Substitutions in an antibody Fv directed against dephospho-CoA kinase

The target was a bacterial dephospho-CoA kinase: MTLEEKFRLLSEEVMKNMANPDLDLELCFPNEAEEGCEVKKYPYLRVKYVVEGHDLYEKEIDIDPEYWEKDVKDLANFVSFQIQQFMEEIDSVEYGGE

The starting Fv, numbered sequentially along each chain, was: VH: EVQLVQSGAEVKKPGASVKVSCKASGYTFTRDIMHWVRQAPGQGLEWIGGISPGLGLRFYRRKFQGRVTMTADTSTSTVYMELSSLRSEDTAVYYCARLKDKGGSSGFYWGQGTLVTVSS VL: DVQVTQSPSSLSASVGDRVTITCRSSQSLKAIKGRNLLSWYLHKPGKAPQLLIYEASSRASGVPDRFSGSGSGTDFTLTISSLQPEDFATYYCQQTLPVPPTFGQGTKVEIK

Computed backbone of the complex, before any changes:
């Protein structure tokens, strides 16, 4: 399995884990100058999260090379943890520290 | 009030396993990641991995992959960390921890720690 | 992983001294709305780490006002304005922006 194929499966697994309609993931590759993707040394995921009405929050999750050897399911769990923490950060800002 | 109460100290021989419990109260157990962190004598703090009971997800640092298993019992609000094939360098205080505030922006709320001693 | 590095590794001080500890992160810890996700802990042997400062500069509940935090982005400072006998301990900084959370190597503050 190529790294690119692995990261595409990763994106699918993360969306299944999160199961959230306000969440959108975009996979960015270093060799692609696609719209919305910054050229980086390693592949990364752009996370978009829409909160109450119209506020859009974005985050880039870089996956350090030390994690590339993990299987897709483990890597998806790692990325899902990043997203869960990001959404909780947003909730803290939008709804206070309750 | 948020409280994390861990099981008591353990003495083990090399090659054995240990299972440490962490009972949570005072917050919604299933929404957050519970982290496990250890400190060996004279060393800094080292993250082992985490569990999200609400999403049913686990992630372990590579160093511990294959030796650590984290589980949760939502009916008792308890998480467990089991470390197998123990070595002397696994002697440490093991902590469970979660982010202090709902939303989890910055600081950890810690359990009291569990000393695990691995000796011949 | 994000690395956080403390300086100094240890120091000797007397009661009443002003103590400054620094923490440097390998990448910016600025989160949404400009919040810096760096925490400071006091740690004594046999006890759990005690949260002193969260979000770089906010004092945790019950923490005396002699403890203060400052900094933004990659460079952060913990200051103890007048060291007390109970403040001799090891101090850690911690980032919680990405998982895994990572910790500085610690700064041991010893009585002179």
């Amino acid at each position: 399995m190529t790294l690119e194929e692995k990261f595409r499966l990763l994106s699918e697994e993360v969306m299944k884990n999160m199961a959230n309609p306000d969440l959108d993931l975009e996979l960015c590759f270093p060799n692609e100058a696609e719209e919305g993707c910054e050229v980086k040394k390693y592949p990364y995921l752009r996370v978009k999260y829409v909160v109450e009405g119209h506020d859009l929050y974005e985050k880039e999750i870089d996956i350090d090379p030390e994690y590339w050897e993990k299987d897709v399911k483990d890597l998806a769990n790692f990325v899902s943890f990043q997203i869960q923490q990001f959404m909780e950060e947003i909730d803290s800002v939008e709804y206070g520290g309750e | 009030e948020v409280q994390l109460v861990q099981s008591g100290a353990e003495v083990k021989k090399p090659g054995a396993s240990v299972k440490v419990s962490c009972k949570a109260s005072g917050y919604t157990f299933t929404r957050d990641i519970m982290h496990w962190v250890r400190q060996a004598p004279g060393q800094g703090l080292e993250w082992i991995g985490g569990i999200s009971p609400g999403l049913g997800l686990r992630f372990y640092r590579r160093k511990f992959q294959g030796r650590v298993t984290m589980t949760a019992d939502t009916s008792t609000s308890t998480v467990y960390m089991e470390l197998s094939s123990l070595r002397s360098e696994d002697t440490a205080v093991y902590y469970c921890a979660r982010l202090k505030d709902k939303g989890g922006s910055s600081g950890f709320y810690w359990g009291q720690g569990t000393l695990v001693t691995v000796s011949s | 992983d994000v690395q956080v590095t403390q300086s100094p590794s240890s120091l000797s001080a007397s009661v009443g001294d002003r103590v400054t500890i620094t923490c440097r992160s390998s990448q910016s810890l600025k989160a949404i709305k400009g919040r810096n996700l760096l925490s400071w802990y006091l740690h004594k042997p046999g006890k759990a780490p005690q949260l002193l400062i969260y979000e770089a500069s906010s004092r945790a509940s019950g923490v005396p006002d002699r403890f203060s935090g400052s900094g933004s982005g990659t460079d952060f400072t913990l200051t103890i304005s007048s060291l007390q006998p109970e403040d001799f301990a090891t101090y850690y900084c911690q980032q919680t922006l990405p998982v895994p959370p990572t910790f500085g190597q610690g700064t041991k503050v010893e009585i002179k």

All structures and effects were obtained by computation, and none was measured experimentally.

1. The first candidate carried tyrosine in place of VH Ile33, which lay against target Phe81 and Gln84, and leucine in place of VH Gly103, which grazed target Ser92. It was predicted to perform far worse than the starting Fv, which remained the working design. No reliable binding mode emerged; either larger side chain may have crowded the interface.

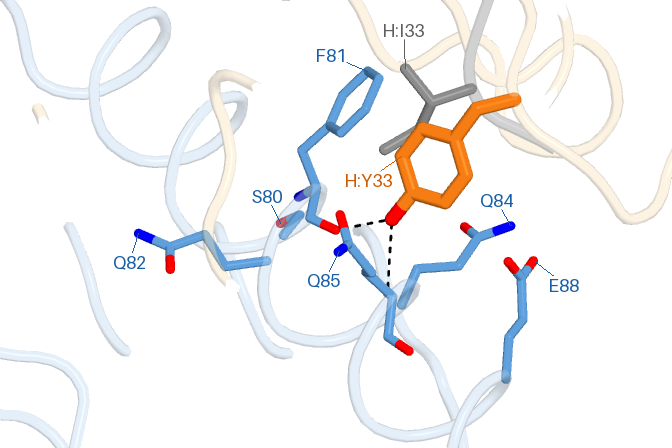
Tyrosine (orange) in place of VH Ile33 (gray), with target residues including Phe81 and Gln84 in blue. Here and below, any dashes link polar atoms that lie close in one sampled model; the text follows the consensus of the predictions, so the two can differ.

2. Glutamate was introduced in place of VH Arg31, whose backbone hydrogen-bonded to target Gln84, and threonine in place of VH Leu55, which touched target Met18. Together they pushed predicted binding sharply downward. The complex could not be modelled with confidence, and both repulsion from the acidic target and lost hydrophobic contact were plausible causes.

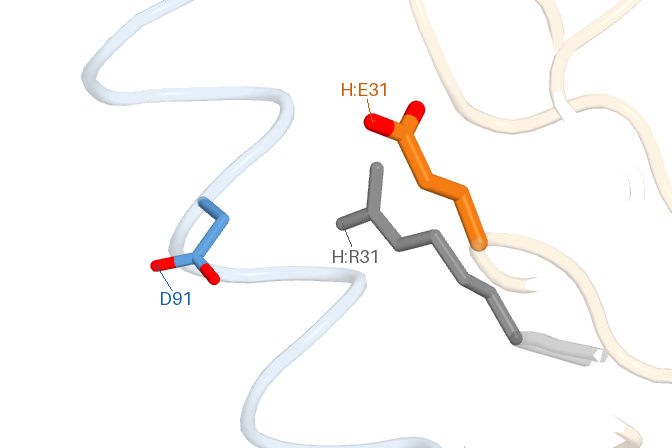
Glutamate in place of VH Arg31, with target Asp91.

3. Valine was put in place of VL Lys33, a CDR-L1 residue resting against target Tyr57 and Val93. This weakened predicted affinity. No dependable structure resulted, but a short, branched side chain may have lacked lysine's reach or charge.

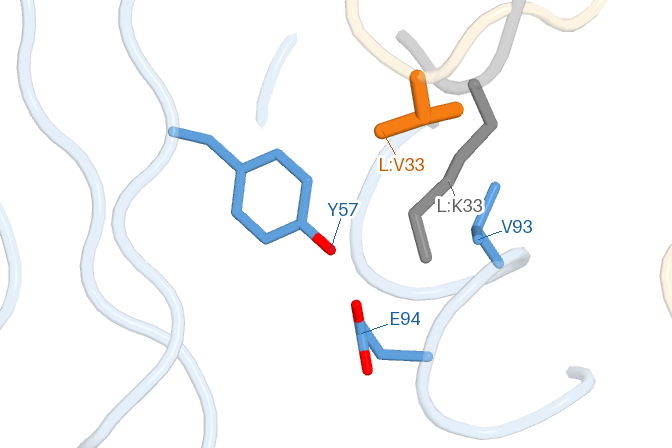
Valine in place of VL Lys33, with target Tyr57, Val93 and Glu94.

4. Tyrosine stood in place of VH Ser52, which contacted target Phe81 and hydrogen-bonded to Gln84 from CDR-H2. Against the target, this candidate was computed to perform far worse than the working design. Its placement was uncertain, possibly because a ring could not fit the space serine occupied.

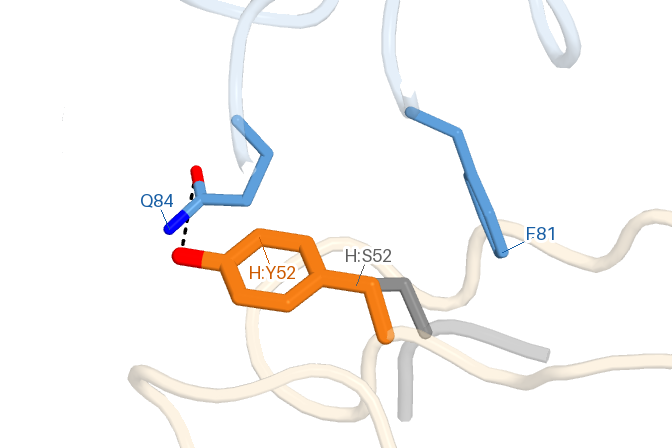
Tyrosine in place of VH Ser52, with target Phe81 and Gln84.

5. Serine in place of VH Asp101, which had no stable target contact, was combined with asparagine in place of VL Pro98, which brushed target Gln82 and Gln85. The pair moved predicted binding upward, and both entered the working design. The serine hydrogen-bonded to target Glu88 and, through its backbone, Ser92. The asparagine and the VL Leu97 backbone bonded to target Lys59, while VH Arg31 gained a salt bridge to target Glu88. New polar bonds and one less negative charge near an acidic helix probably helped, although neither substitution was tested alone.

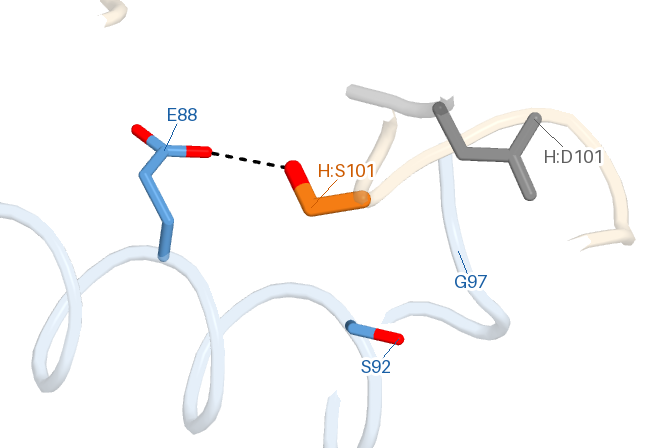
Serine in place of VH Asp101, with target Glu88, Ser92 and Gly97.

6. Valine was tried in place of VL Thr96, whose backbone hydrogen-bonded to target Gln85. Predicted affinity stayed about as it was, and threonine was retained. The bond persisted, presumably because it did not require the side-chain hydroxyl.

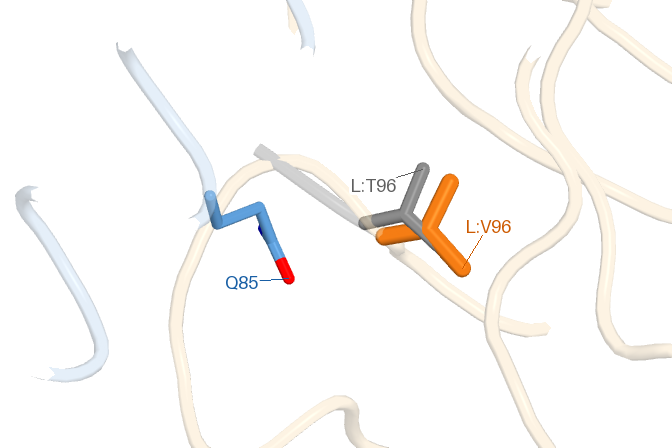
Valine in place of VL Thr96, with target Gln85.

7. This candidate had asparagine in place of VH Arg31, now salt-bridged to target Glu88 and Asp91, and histidine in place of VH Lys102, which lay against target Gly97 and Glu98. It was predicted to perform on par with the working design and was set aside. Histidine preserved lysine's contacts, and asparagine kept the backbone bond to target Gln84. The salt bridges disappeared, suggesting that they contributed little, unless histidine compensated.

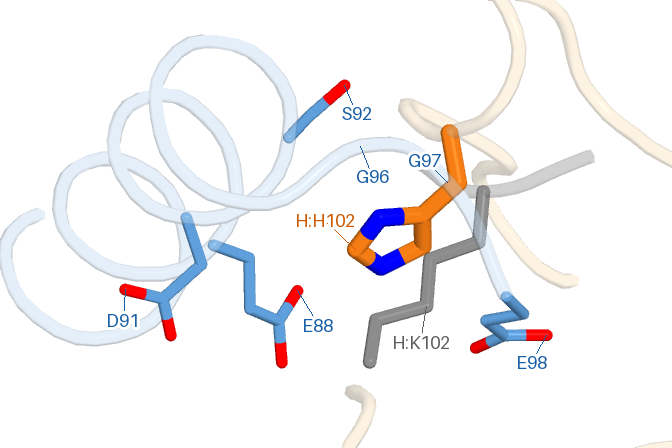
Histidine in place of VH Lys102, with target Gly97 and Glu98.

8. Valine went in place of VH Ser101, the hydrogen-bond partner of target Glu88 and Ser92. Modelled binding essentially did not move, so serine stayed. Valine kept the backbone bond to target Ser92 and leaned on Glu88, which lost its salt bridge to VH Arg31. The serine hydroxyl thus appeared dispensable.

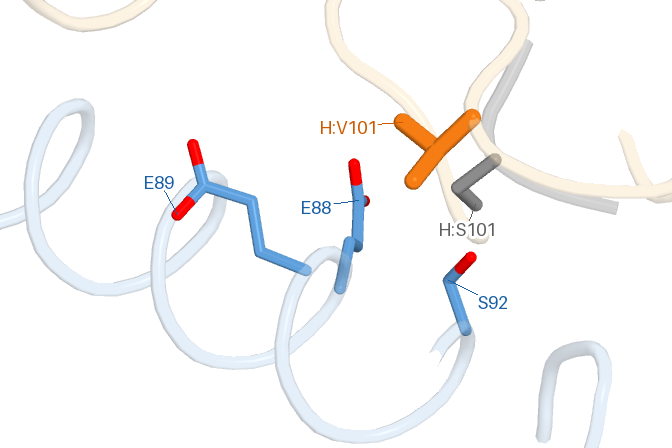
Valine in place of VH Ser101, with target Glu88, Glu89 and Ser92.

9. CDR-L3 received asparagine in place of VL Thr96, backbone-bonded to target Gln85, and tyrosine in place of VL Asn98, hydrogen-bonded to target Lys59. The combination greatly weakened predicted affinity. No trustworthy complex was obtained, and either substitution could have disturbed the loop's hydrogen bonding.

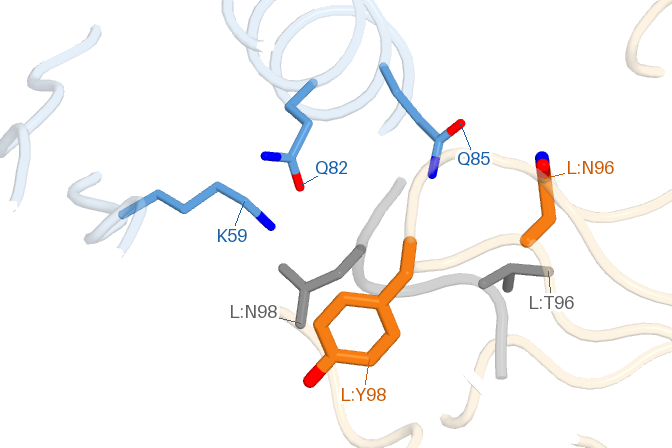
Tyrosine in place of VL Asn98 and asparagine in place of VL Thr96, with target Lys59, Gln82 and Gln85.

10. Leucine was examined in place of VH Ile33, which rested on target Phe81. The candidate was computed to perform about as well as the working design and was not adopted. Leucine touched target Phe81 and Gln84, suggesting that an aliphatic residue of equal size fitted where the earlier tyrosine may not have.

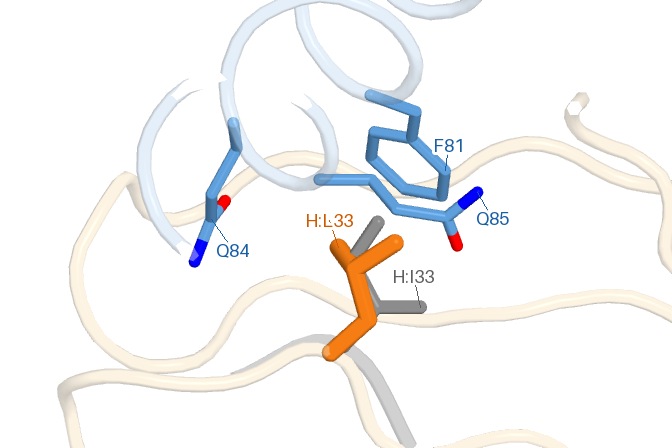
Leucine in place of VH Ile33, with target Phe81, Gln84 and Gln85.

11. Leucine was next put in place of VL Lys33, still alongside target Tyr57 and Val93. This drove predicted binding steeply downward. Leucine kept both contacts, but neighbouring VL Ile32 lost its packing against target Glu89 and Val93, and VH Arg31 its salt bridge to target Asp91. Since valine had also fared poorly, this acidic surface probably favored a flexible, positively charged side chain.

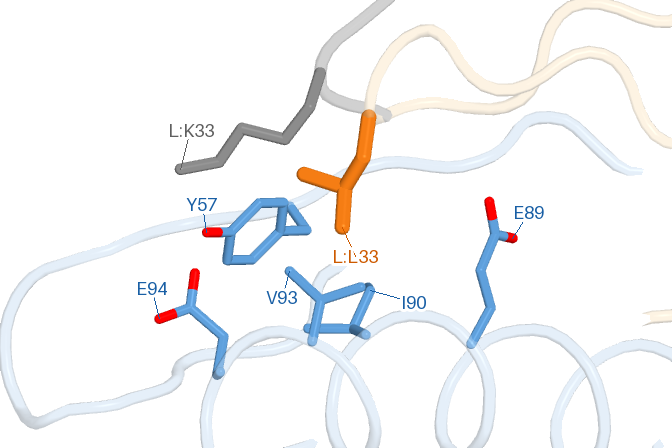
Leucine in place of VL Lys33, with target Tyr57, Glu89 and Val93.

12. Asparagine was introduced in place of VL Pro101, a CDR-L3 residue without persistent target contact. It improved predicted affinity and was carried forward. The amide hydrogen-bonded to target Gln85, which proline's side chain could not do, and this likely explained the gain. VH Ile33 also acquired contacts with target Gln85 and Glu88, although others lapsed, including the bridge from VH Arg31 to target Glu88.

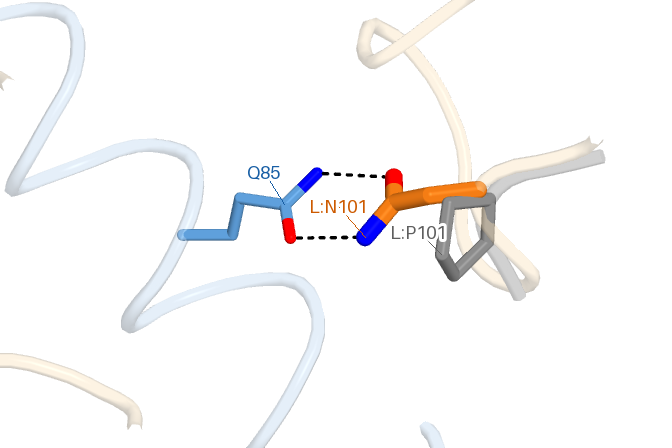
Asparagine in place of VL Pro101, with target Gln85.

13. Tyrosine was tested in place of VH Asp32, whose negative charge sat close to target Glu88. The candidate was predicted to outperform the working design and replaced it. The tyrosine lay against target Glu88 and Glu98 and hydrogen-bonded to the latter's backbone. Target Glu98 also gained a hydrogen bond from VH Thr28 and a salt bridge from VH Arg31. Relief of repulsion and anchoring of the target's terminal loop probably both contributed.

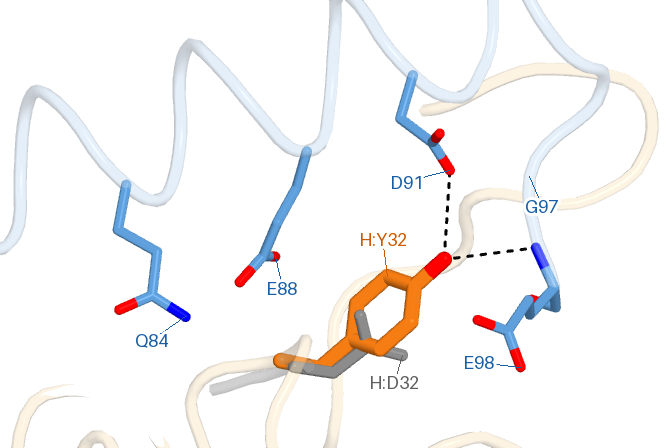
Tyrosine in place of VH Asp32, with target Glu88 and Glu98.

14. Tryptophan stood in place of VH Tyr27, which touched target Glu98. This shifted predicted binding in neither direction, and tyrosine was kept. The larger ring made the same contact and apparently offered nothing further.

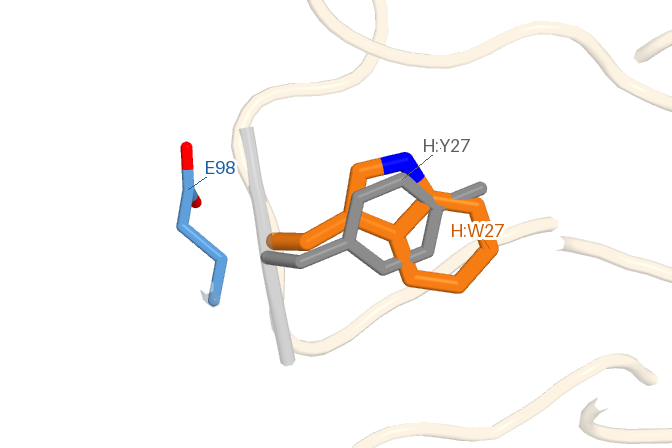
Tryptophan in place of VH Tyr27, with target Glu98.

15. Lysine in place of VH Thr28, hydrogen-bonded to target Glu98 through backbone and side chain, accompanied tyrosine in place of VH Leu57, which contacted target Asn17. The pair lowered expected affinity. Tyrosine bonded to the backbone of target Asn17 and reached Met18 and Ser80, but lysine found no lasting partner, and VH Tyr27 also parted from target Glu98. Losing that anchor may have outweighed the added contacts, though the substitutions were not separated.

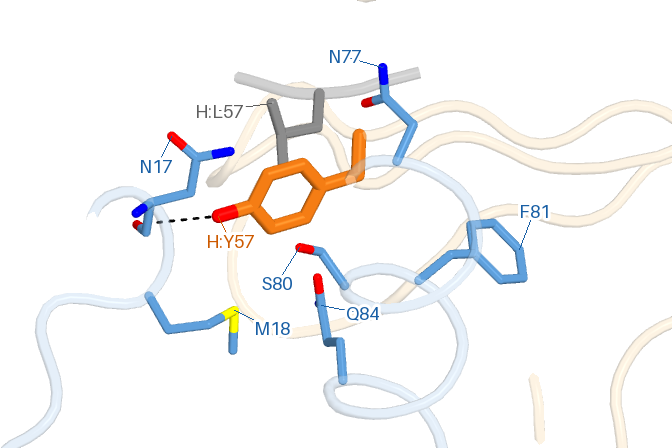
Tyrosine in place of VH Leu57, with target Asn17, Met18 and Ser80.

16. Glycine went in place of VL Ala31, which only skimmed target Glu89. In the model this candidate performed comparably to the working design, and alanine remained. The marginal contact survived, but VL Lys33 lost target Tyr57 and a salt bridge to Asp55, and VL Arg35 lost target Val93. The contacts did not explain why this cost so little.

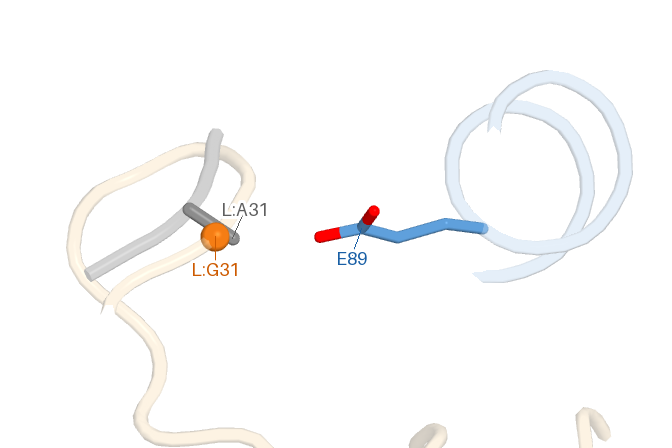
Glycine in place of VL Ala31, with target Glu89.

17. Histidine was tried in place of VH Tyr32, which engaged target Glu88 and Glu98. It pushed computed binding downward. Histidine touched only target Glu88, and VH Tyr27 and Thr28 also released target Glu98. Despite new CDR-H3 contacts, the smaller ring seemed unable to replace tyrosine's hold on the terminal loop.

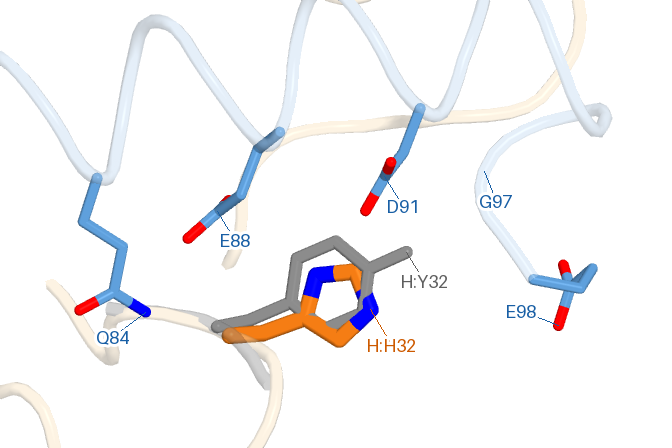
Histidine in place of VH Tyr32, with target Glu88 and Glu98.

18. Tryptophan was put in place of VH Phe59, which sat against target Phe78 and Phe81. Predicted affinity was left essentially unchanged, and phenylalanine was retained. Tryptophan kept both contacts and added target Asn77, so either ring appeared sufficient for this aromatic patch.

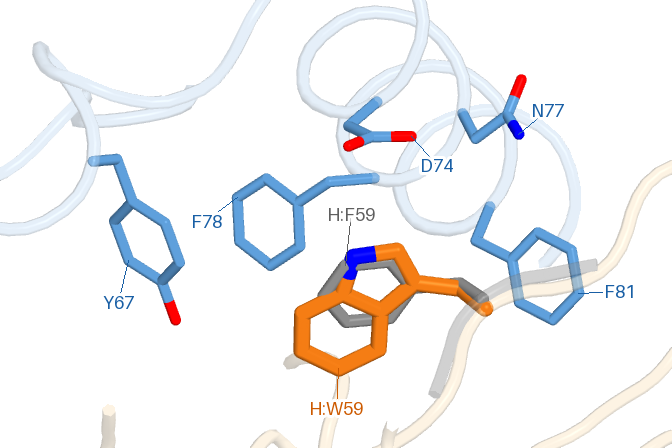
Tryptophan in place of VH Phe59, with target Asn77, Phe78 and Phe81.

The best design overall was candidate 13, which was predicted to bind far better than the starting Fv, with a confidently modelled interface. It carried tyrosine in place of VH Asp32, serine in place of VH Asp101, and asparagine in place of both VL Pro98 and VL Pro101.

Its sequence was: VH: EVQLVQSGAEVKKPGASVKVSCKASGYTFTRYIMHWVRQAPGQGLEWIGGISPGLGLRFYRRKFQGRVTMTADTSTSTVYMELSSLRSEDTAVYYCARLKSKGGSSGFYWGQGTLVTVSS VL: DVQVTQSPSSLSASVGDRVTITCRSSQSLKAIKGRNLLSWYLHKPGKAPQLLIYEASSRASGVPDRFSGSGSGTDFTLTISSLQPEDFATYYCQQTLNVPNTFGQGTKVEIK

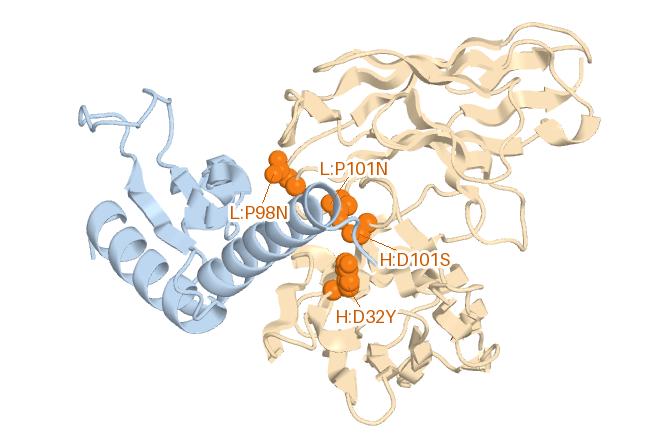
The final complex, with the target pale blue, the Fv pale orange and side chains differing from the start as orange spheres.

The predictions favored a binder that covered the target's hydrophobic patches and met its polar residues with neutral hydrogen-bonding groups. Around target Phe78 and Phe81, this meant isoleucine or leucine at VH 33, a small serine at VH 52 and an aromatic residue at VH 59. Near target Tyr57 and Val93, VL Ile32 supplied hydrophobic contact, with lysine preferred at VL 33. Asparagines at VL 98 and VL 101 suited target Lys59 and Gln85, respectively, while VH Tyr32 and Thr28 held target Glu98. Either serine or valine served at VH 101.

The predictions argued against acidic residues facing target Glu88, tyrosine at VH 52, aliphatic residues at VL 33 and histidine at VH 32. Added bulk at VH 33, VH 103 or VL 98 and lysine at VH 28 also warranted caution, although that evidence came only from paired substitutions.